Biochemist: The target is chorismate mutase from Murdochiella: MAENTENAKMNENKADTMDLPSSPETLNAMRRQIDAIDRQMARLFEERMQISRAIGEWKKATGKPVRDEKREAEMLDSHSQWLTDISLRESYRTFLQGILELSRNVQHHDLDEAHPNDEGECP

The starting design is a 67-residue minibinder: SNLAGMTEEEINEEVDRGLELFRAIYERMVAAPGGSKAARKKRRRAAKALSIIERVMEERRRRAAAQ

Where do they meet?

Structural biologist: Along a helical stretch of the target from Arg43 to Thr62, plus Trp82. Its Ile51, Ala54, Ile55 and Trp58 form a hydrophobic patch, bordered by charged residues such as Glu47, Glu57 and Lys60. The binder lays two helices against it. Every structure and binding outcome here is computed, and none is measured. Each design changes the template, meaning the best binder so far.

Biochemist: First come Lys41 to Val, Ile52 to Trp and Ile53 to Val. Lys41 has no steady partner, while the isoleucines touch target Gln50 and Ala54, respectively. What happens?

Structural biologist: The design underperforms in silico and has no reliable placement. Tryptophan may be too bulky or valine too short, but the effects can't be separated.

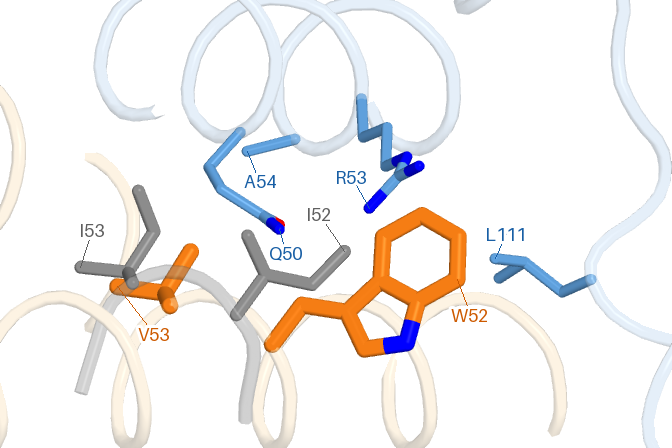
Ile52 to Trp and Ile53 to Val, with old side chains gray, new ones orange, and target Gln50, Arg53 and Ala54 blue. Throughout, dashed lines are the polar contacts of just the one model drawn; the text counts only contacts that most of the models share.

Biochemist: What about Lys48 to His, Ile53 to Met and Arg63 to Gln? Lys48 pairs with target Glu57 and Glu113, Ile53 meets Ala54, and Arg63 pairs with Glu47 beside Arg43.

Structural biologist: Predicted affinity falls. The new contacts are uncertain, though losing salt bridges could outweigh any relief from repulsion by target Arg43.

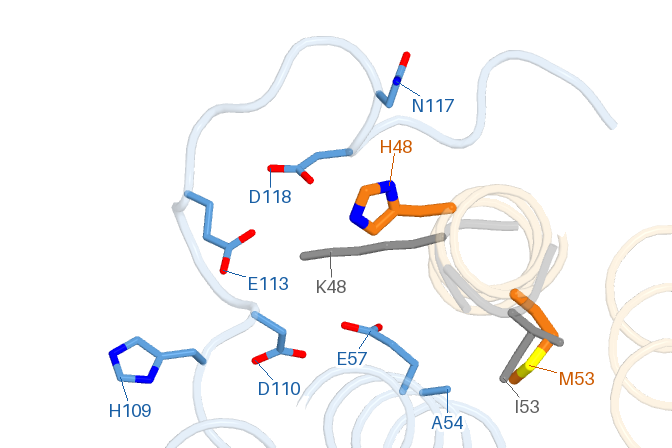
Lys48 to His and Ile53 to Met, overlaid on the template's pose near target Ala54, Glu57 and Glu113.

Biochemist: And Phe22 to Met, in the first helix, where the ring rests on target Ile55?

Structural biologist: A predicted gain, so this becomes the template. Met22 lies against target Ile51, and binder Ile52 picks up target Ala54. A flexible side chain may let the helices settle more snugly.

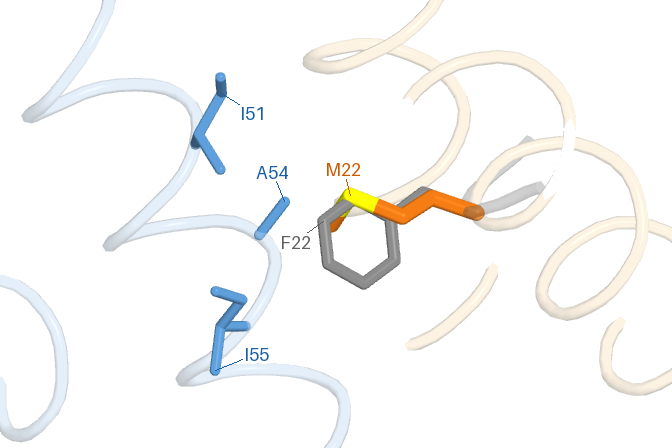
Phe22 to Met beside target Ile51, Ala54 and Ile55.

Biochemist: Ile52 now touches target Gln50, Arg53 and Ala54. How does Ile52 to Tyr fare?

Structural biologist: It is predicted to diminish binding. Tyrosine keeps those neighbors, but binder Leu19 loses target Ile51, suggesting that the larger ring nudges the first helix away.

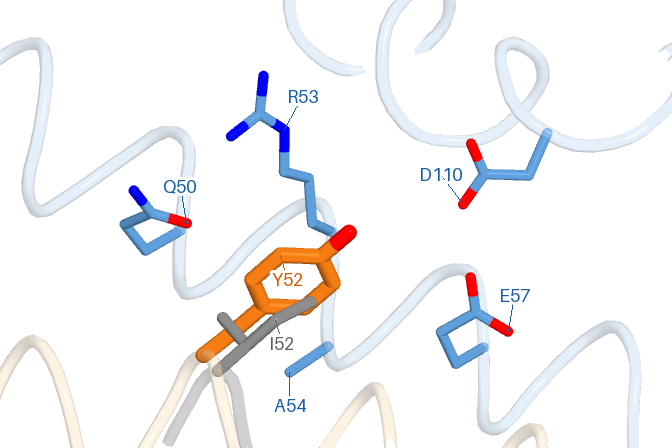
Ile52 to Tyr with target Gln50, Arg53 and Ala54.

Biochemist: Take Met22 to Phe with Arg45 to Tyr. Met22 touches target Ile51. Arg45 forms salt bridges with target Glu57, Asp110 and Asp112 and lies against Lys60 and Ala61.

Structural biologist: That gives a predicted loss, with no dependable pose. It undoes a favorable change and removes a charge facing acidic residues, and either could contribute.

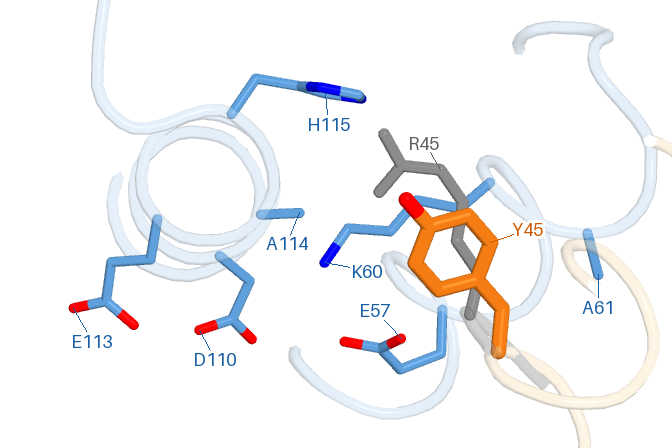
Arg45 to Tyr near target Glu57, Lys60, Ala61 and Asp110.

Biochemist: What of Lys42 to Phe, Arg45 to Lys and Arg60 to Ala? Lys42 touches target Ala61, Arg45 has those acidic partners, and Arg60 pairs with target Glu47.

Structural biologist: Predicted affinity falls sharply, and the binder's position is unresolved. Alanine cannot keep the salt bridge to Glu47, one plausible cost among several.

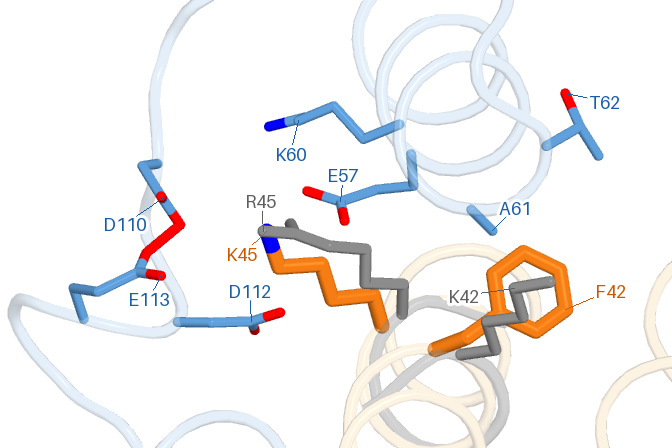
Arg45 to Lys and Lys42 to Phe, overlaid on the template's pose near target Glu57, Lys60 and Ala61.

Biochemist: And Arg45 to Asn alone, facing that same acidic cluster?

Structural biologist: A large predicted loss, without a trustworthy pose. Asparagine is short and neutral, so it may fail both to reach target Glu57 and to cover Lys60 and Ala61.

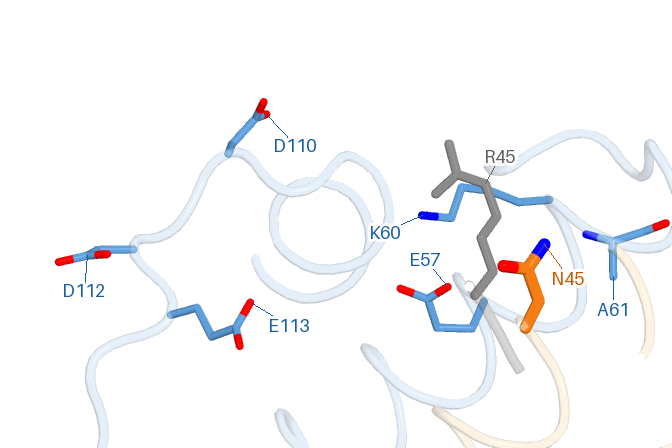
Arg45 to Asn with target Glu57, Lys60, Ala61, Asp110 and Asp112.

Biochemist: Consider Arg45 to His, Lys48 to Arg and Ala49 to Gly. All three contact target Glu57, with Lys48 also on Leu111 and Ala49 on Ala54.

Structural biologist: This far outperforms the template in silico and replaces it. His45 hydrogen-bonds to target Glu57 and still covers Lys60 and Ala61. Arg48 leans on Glu57, though near the positive Lys60, while Gly49 only grazes Ala54 and Glu57. Binder Met22 loses target Ile51. Perhaps glycine permits a closer approach while histidine eases repulsion at position 45, but no single change can take the credit.

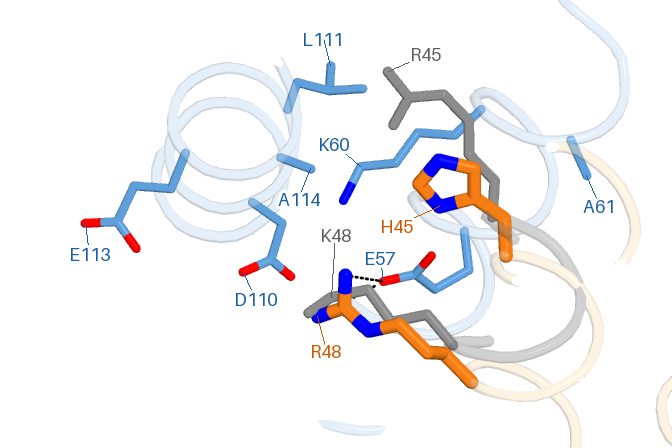
Arg45 to His and Lys48 to Arg beside target Glu57, Lys60 and Ala61.

Biochemist: What does Gly49 to Val do at that light contact with target Ala54 and Glu57?

Structural biologist: It is predicted to destabilize the complex greatly. No clear arrangement emerges, probably because a branched side chain doesn't fit between the helices.

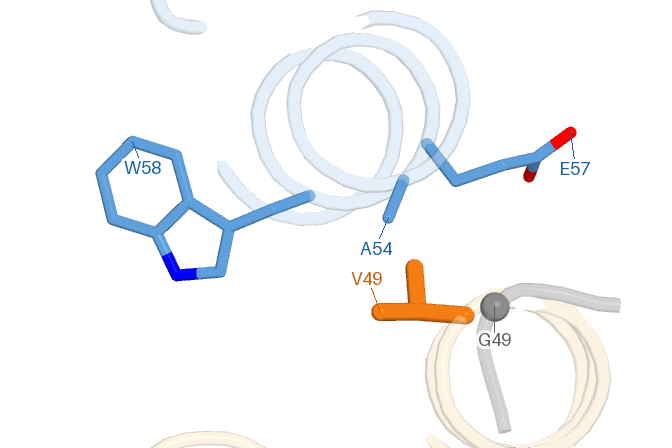
Gly49 to Val facing target Ala54, Glu57 and Trp58.

Biochemist: How about Lys42 to Asp and Val56 to His? Lys42 sits on target Ala61, and Val56 on Glu47 and Gln50.

Structural biologist: The pair underperforms badly in silico, leaving the contacts uncertain. Aspartate may be unwelcome near the target's acidic residues, or histidine may crowd the space valine fills.

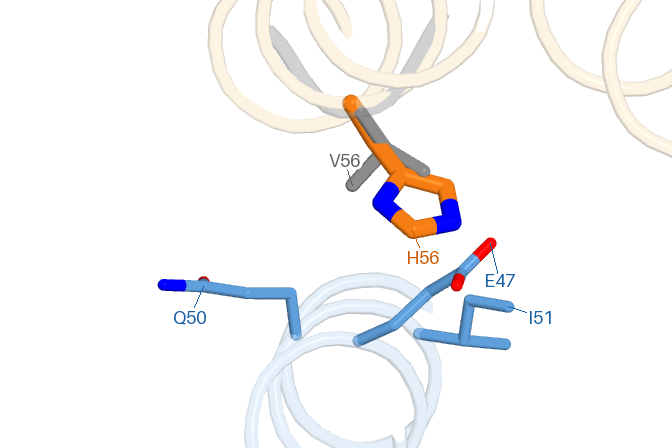
Val56 to His, overlaid on the template's pose near target Glu47, Gln50 and Ile51.

Biochemist: Next are Ala4 to Leu, Lys41 to Phe and Gly49 to Asn. Ala4 brushes target Trp82, Lys41 now pairs with Asp118, and Gly49 skims Ala54 and Glu57.

Structural biologist: Predicted affinity drops steeply, and the binder can't be placed reliably. Crowding at position 49 would fit the valine result, though the other changes may matter too.

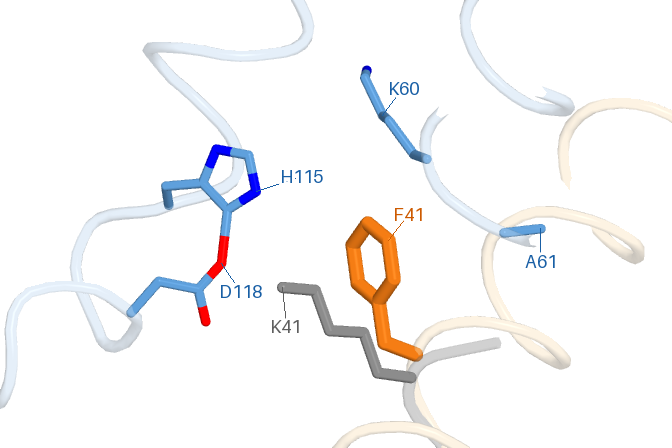
Lys41 to Phe, overlaid on the template's pose near target Lys60, Ala61, His115 and Asp118.

Biochemist: And Tyr26 to Leu, His45 to Glu and Ile52 to Glu? Tyr26 lies on target Ala54 and Trp58 and hydrogen-bonds to the Ala54 backbone. His45 bonds to target Glu57, and Ile52 covers Gln50, Arg53 and Ala54.

Structural biologist: Together they are predicted to diminish binding greatly. The pose is unresolved, but the new carboxylates would plausibly repel target Glu57.

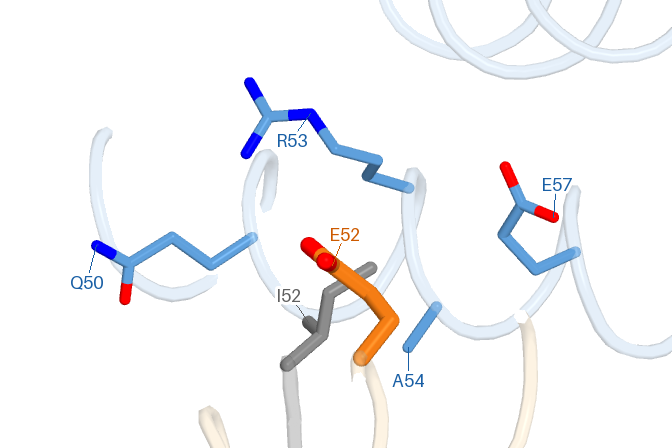
Ile52 to Glu among target Gln50, Arg53, Ala54 and Glu57.

Biochemist: What about Leu21 to Asp with Glu59 to Lys? Neither old residue consistently touches the target.

Structural biologist: Predicted affinity rises, and both enter the template. Neither new residue has a steady partner, so direct contacts don't explain it. Elsewhere, binder Met22 regains target Ile51, and binder Arg60 nears the like-charged target Arg43.

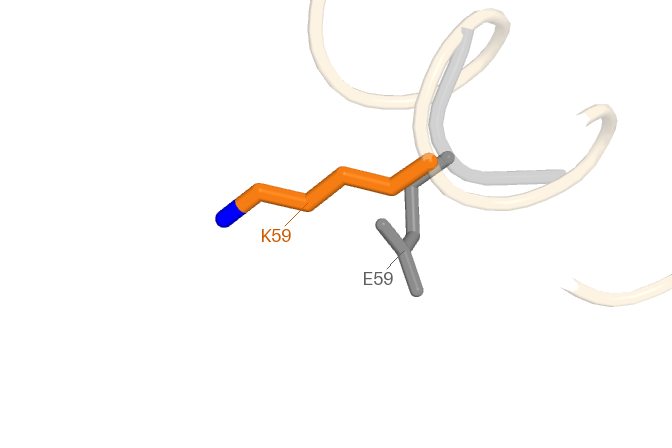
Glu59 to Lys, with no target residue close enough to draw.

Biochemist: Now Tyr26 to Leu, Gly49 to Ala and Lys59 to Ala. Tyr26 holds target Ala54 and Trp58, Gly49 grazes Ala54 and Glu57, and Lys59 is free.

Structural biologist: Predicted binding is about level, so the template stays. Leu26 lacks the hydrogen bond and only brushes Trp58, Ala49 rests on Ala54, and binder Met22 loses target Ile51. Alanine seems small enough for position 49, although opposing effects could be cancelling.

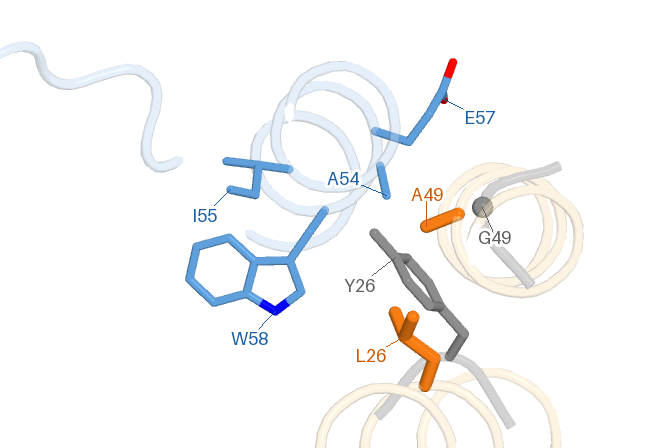
Tyr26 to Leu and Gly49 to Ala with target Ala54, Ile55, Glu57 and Trp58.

Biochemist: And Lys37 to Arg, where the lysine has no regular target contact?

Structural biologist: Essentially a tie in silico, and it isn't kept. Arginine finds no partner either, as might be expected of a conservative swap, though binder Arg60 moves clear of target Arg43.

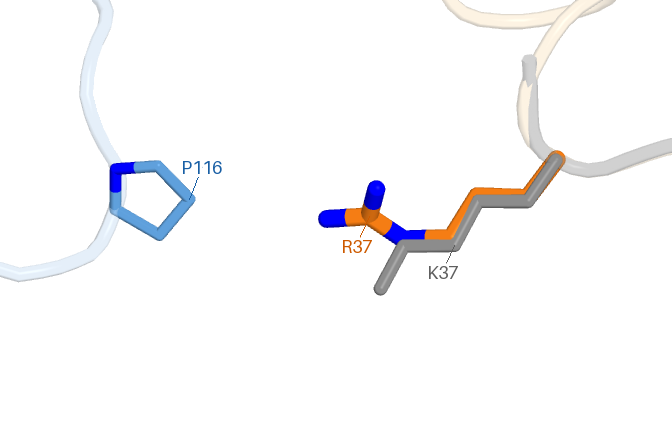
Lys37 to Arg near target Pro116.

Biochemist: What follows from Leu19 to Ile, Lys42 to Ser and Arg55 to Ser? Leu19 meets target Ile51, Lys42 meets Ala61, and Arg55 has no steady contact.

Structural biologist: Predicted affinity hardly moves, and the template stands. Ser42 keeps target Ala61 and hydrogen-bonds to its backbone, while Ile19 scarcely reaches Ile51, so gain and loss may offset. Binder Arg60 again parts from target Arg43.

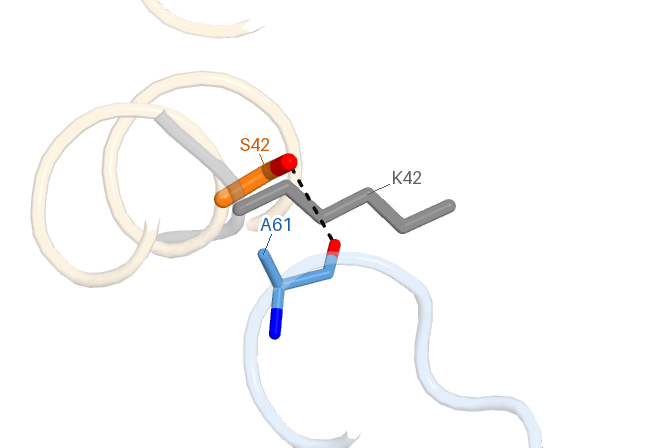
Lys42 to Ser beside target Ala61.

Biochemist: How does Arg23 to Glu do? That arginine has no lasting target contact.

Structural biologist: It is about neutral in silico and isn't carried forward. Glutamate also stays unpaired with the target, which may be why reversing the charge matters little.

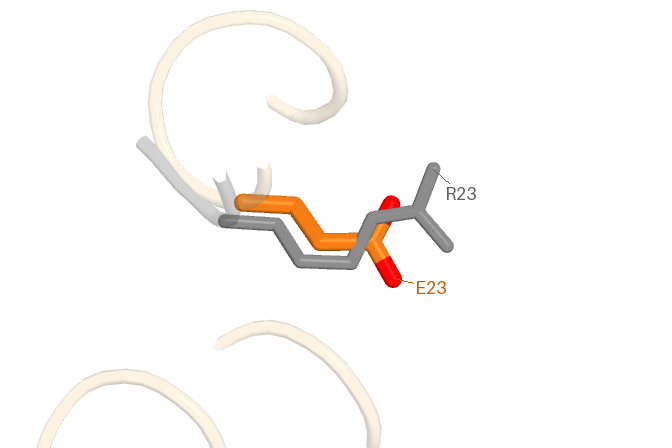
Arg23 to Glu, with no target residue within drawing distance.

Biochemist: Suppose Ile11 to Leu, Arg23 to Glu and Tyr26 to Phe come together. Only Tyr26 engages the target, at Ala54 and Trp58.

Structural biologist: They are predicted to boost binding and join the template. Phe26 keeps both neighbors without the hydrogen bond, while Leu11 and Glu23 make no steady contact. The ring may matter more than its hydroxyl on this hydrophobic patch. Glu23 alone is neutral, but Leu11 and Phe26 aren't isolated.

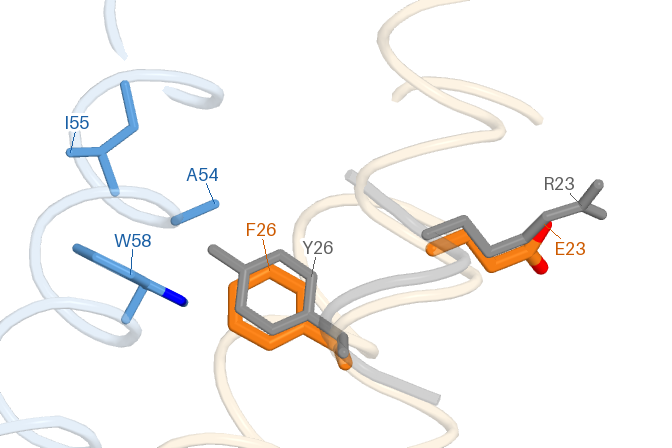
Tyr26 to Phe and Arg23 to Glu with target Ala54, Ile55 and Trp58.

Biochemist: And Ile25 to Val, at a glancing contact with target Trp58?

Structural biologist: Predicted binding is practically unchanged, so isoleucine stays. Valine touches Trp58 just as lightly, suggesting the extra carbon adds little.

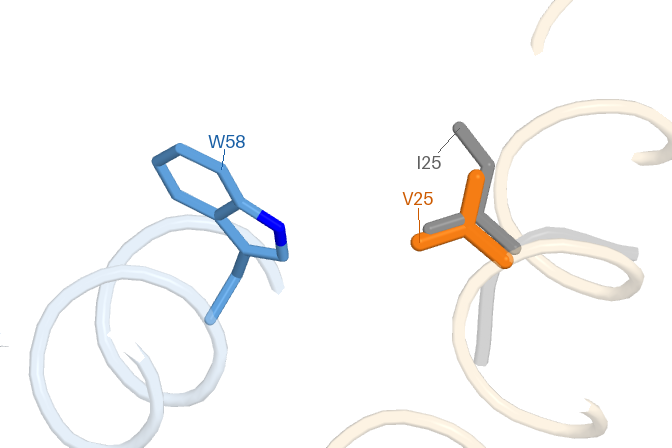
Ile25 to Val near target Trp58.

Biochemist: Which design is best overall?

Structural biologist: The one combining Ile11 to Leu, Leu21 to Asp, Phe22 to Met, Arg23 to Glu, Tyr26 to Phe, Arg45 to His, Lys48 to Arg, Ala49 to Gly and Glu59 to Lys. It far outperforms the start in silico, with a confidently predicted interface. Its sequence is: SNLAGMTEEELNEEVDRGLEDMEAIFERMVAAPGGSKAARKKRRHAARGLSIIERVMEKRRRRAAAQ

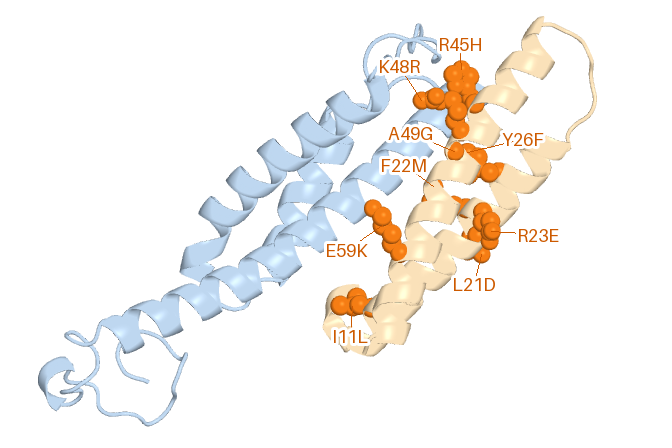
The final complex, with the target pale blue, the binder pale orange and side chains that differ from the start as orange spheres.

Biochemist: So what does this target want from a binder?

Structural biologist: The predictions favor a hydrophobic center. Binder Phe26 and Met29 cover target Trp58, and binder Phe26, Ile52 and Ile53 surround target Ala54. Binder Leu19, Val56 and Leu3 meet target Ile51, Gln50 and Trp82, respectively. Methionine is preferred to phenylalanine at position 22, although its own contact comes and goes.

Around that center, they favor partners for the target's glutamates: His45 and Arg48 at Glu57, Arg60 at Glu47, and Lys59, which pairs with Glu46 in the final model. Binder position 49 should stay tiny, either glycine or alanine.

They disfavor valine at 49, asparagine at 45 and tyrosine at 52. More tentatively, since these changes come in groups, they argue against acidic residues at 42, 45 or 52 and against removing the salt bridges to target Glu47.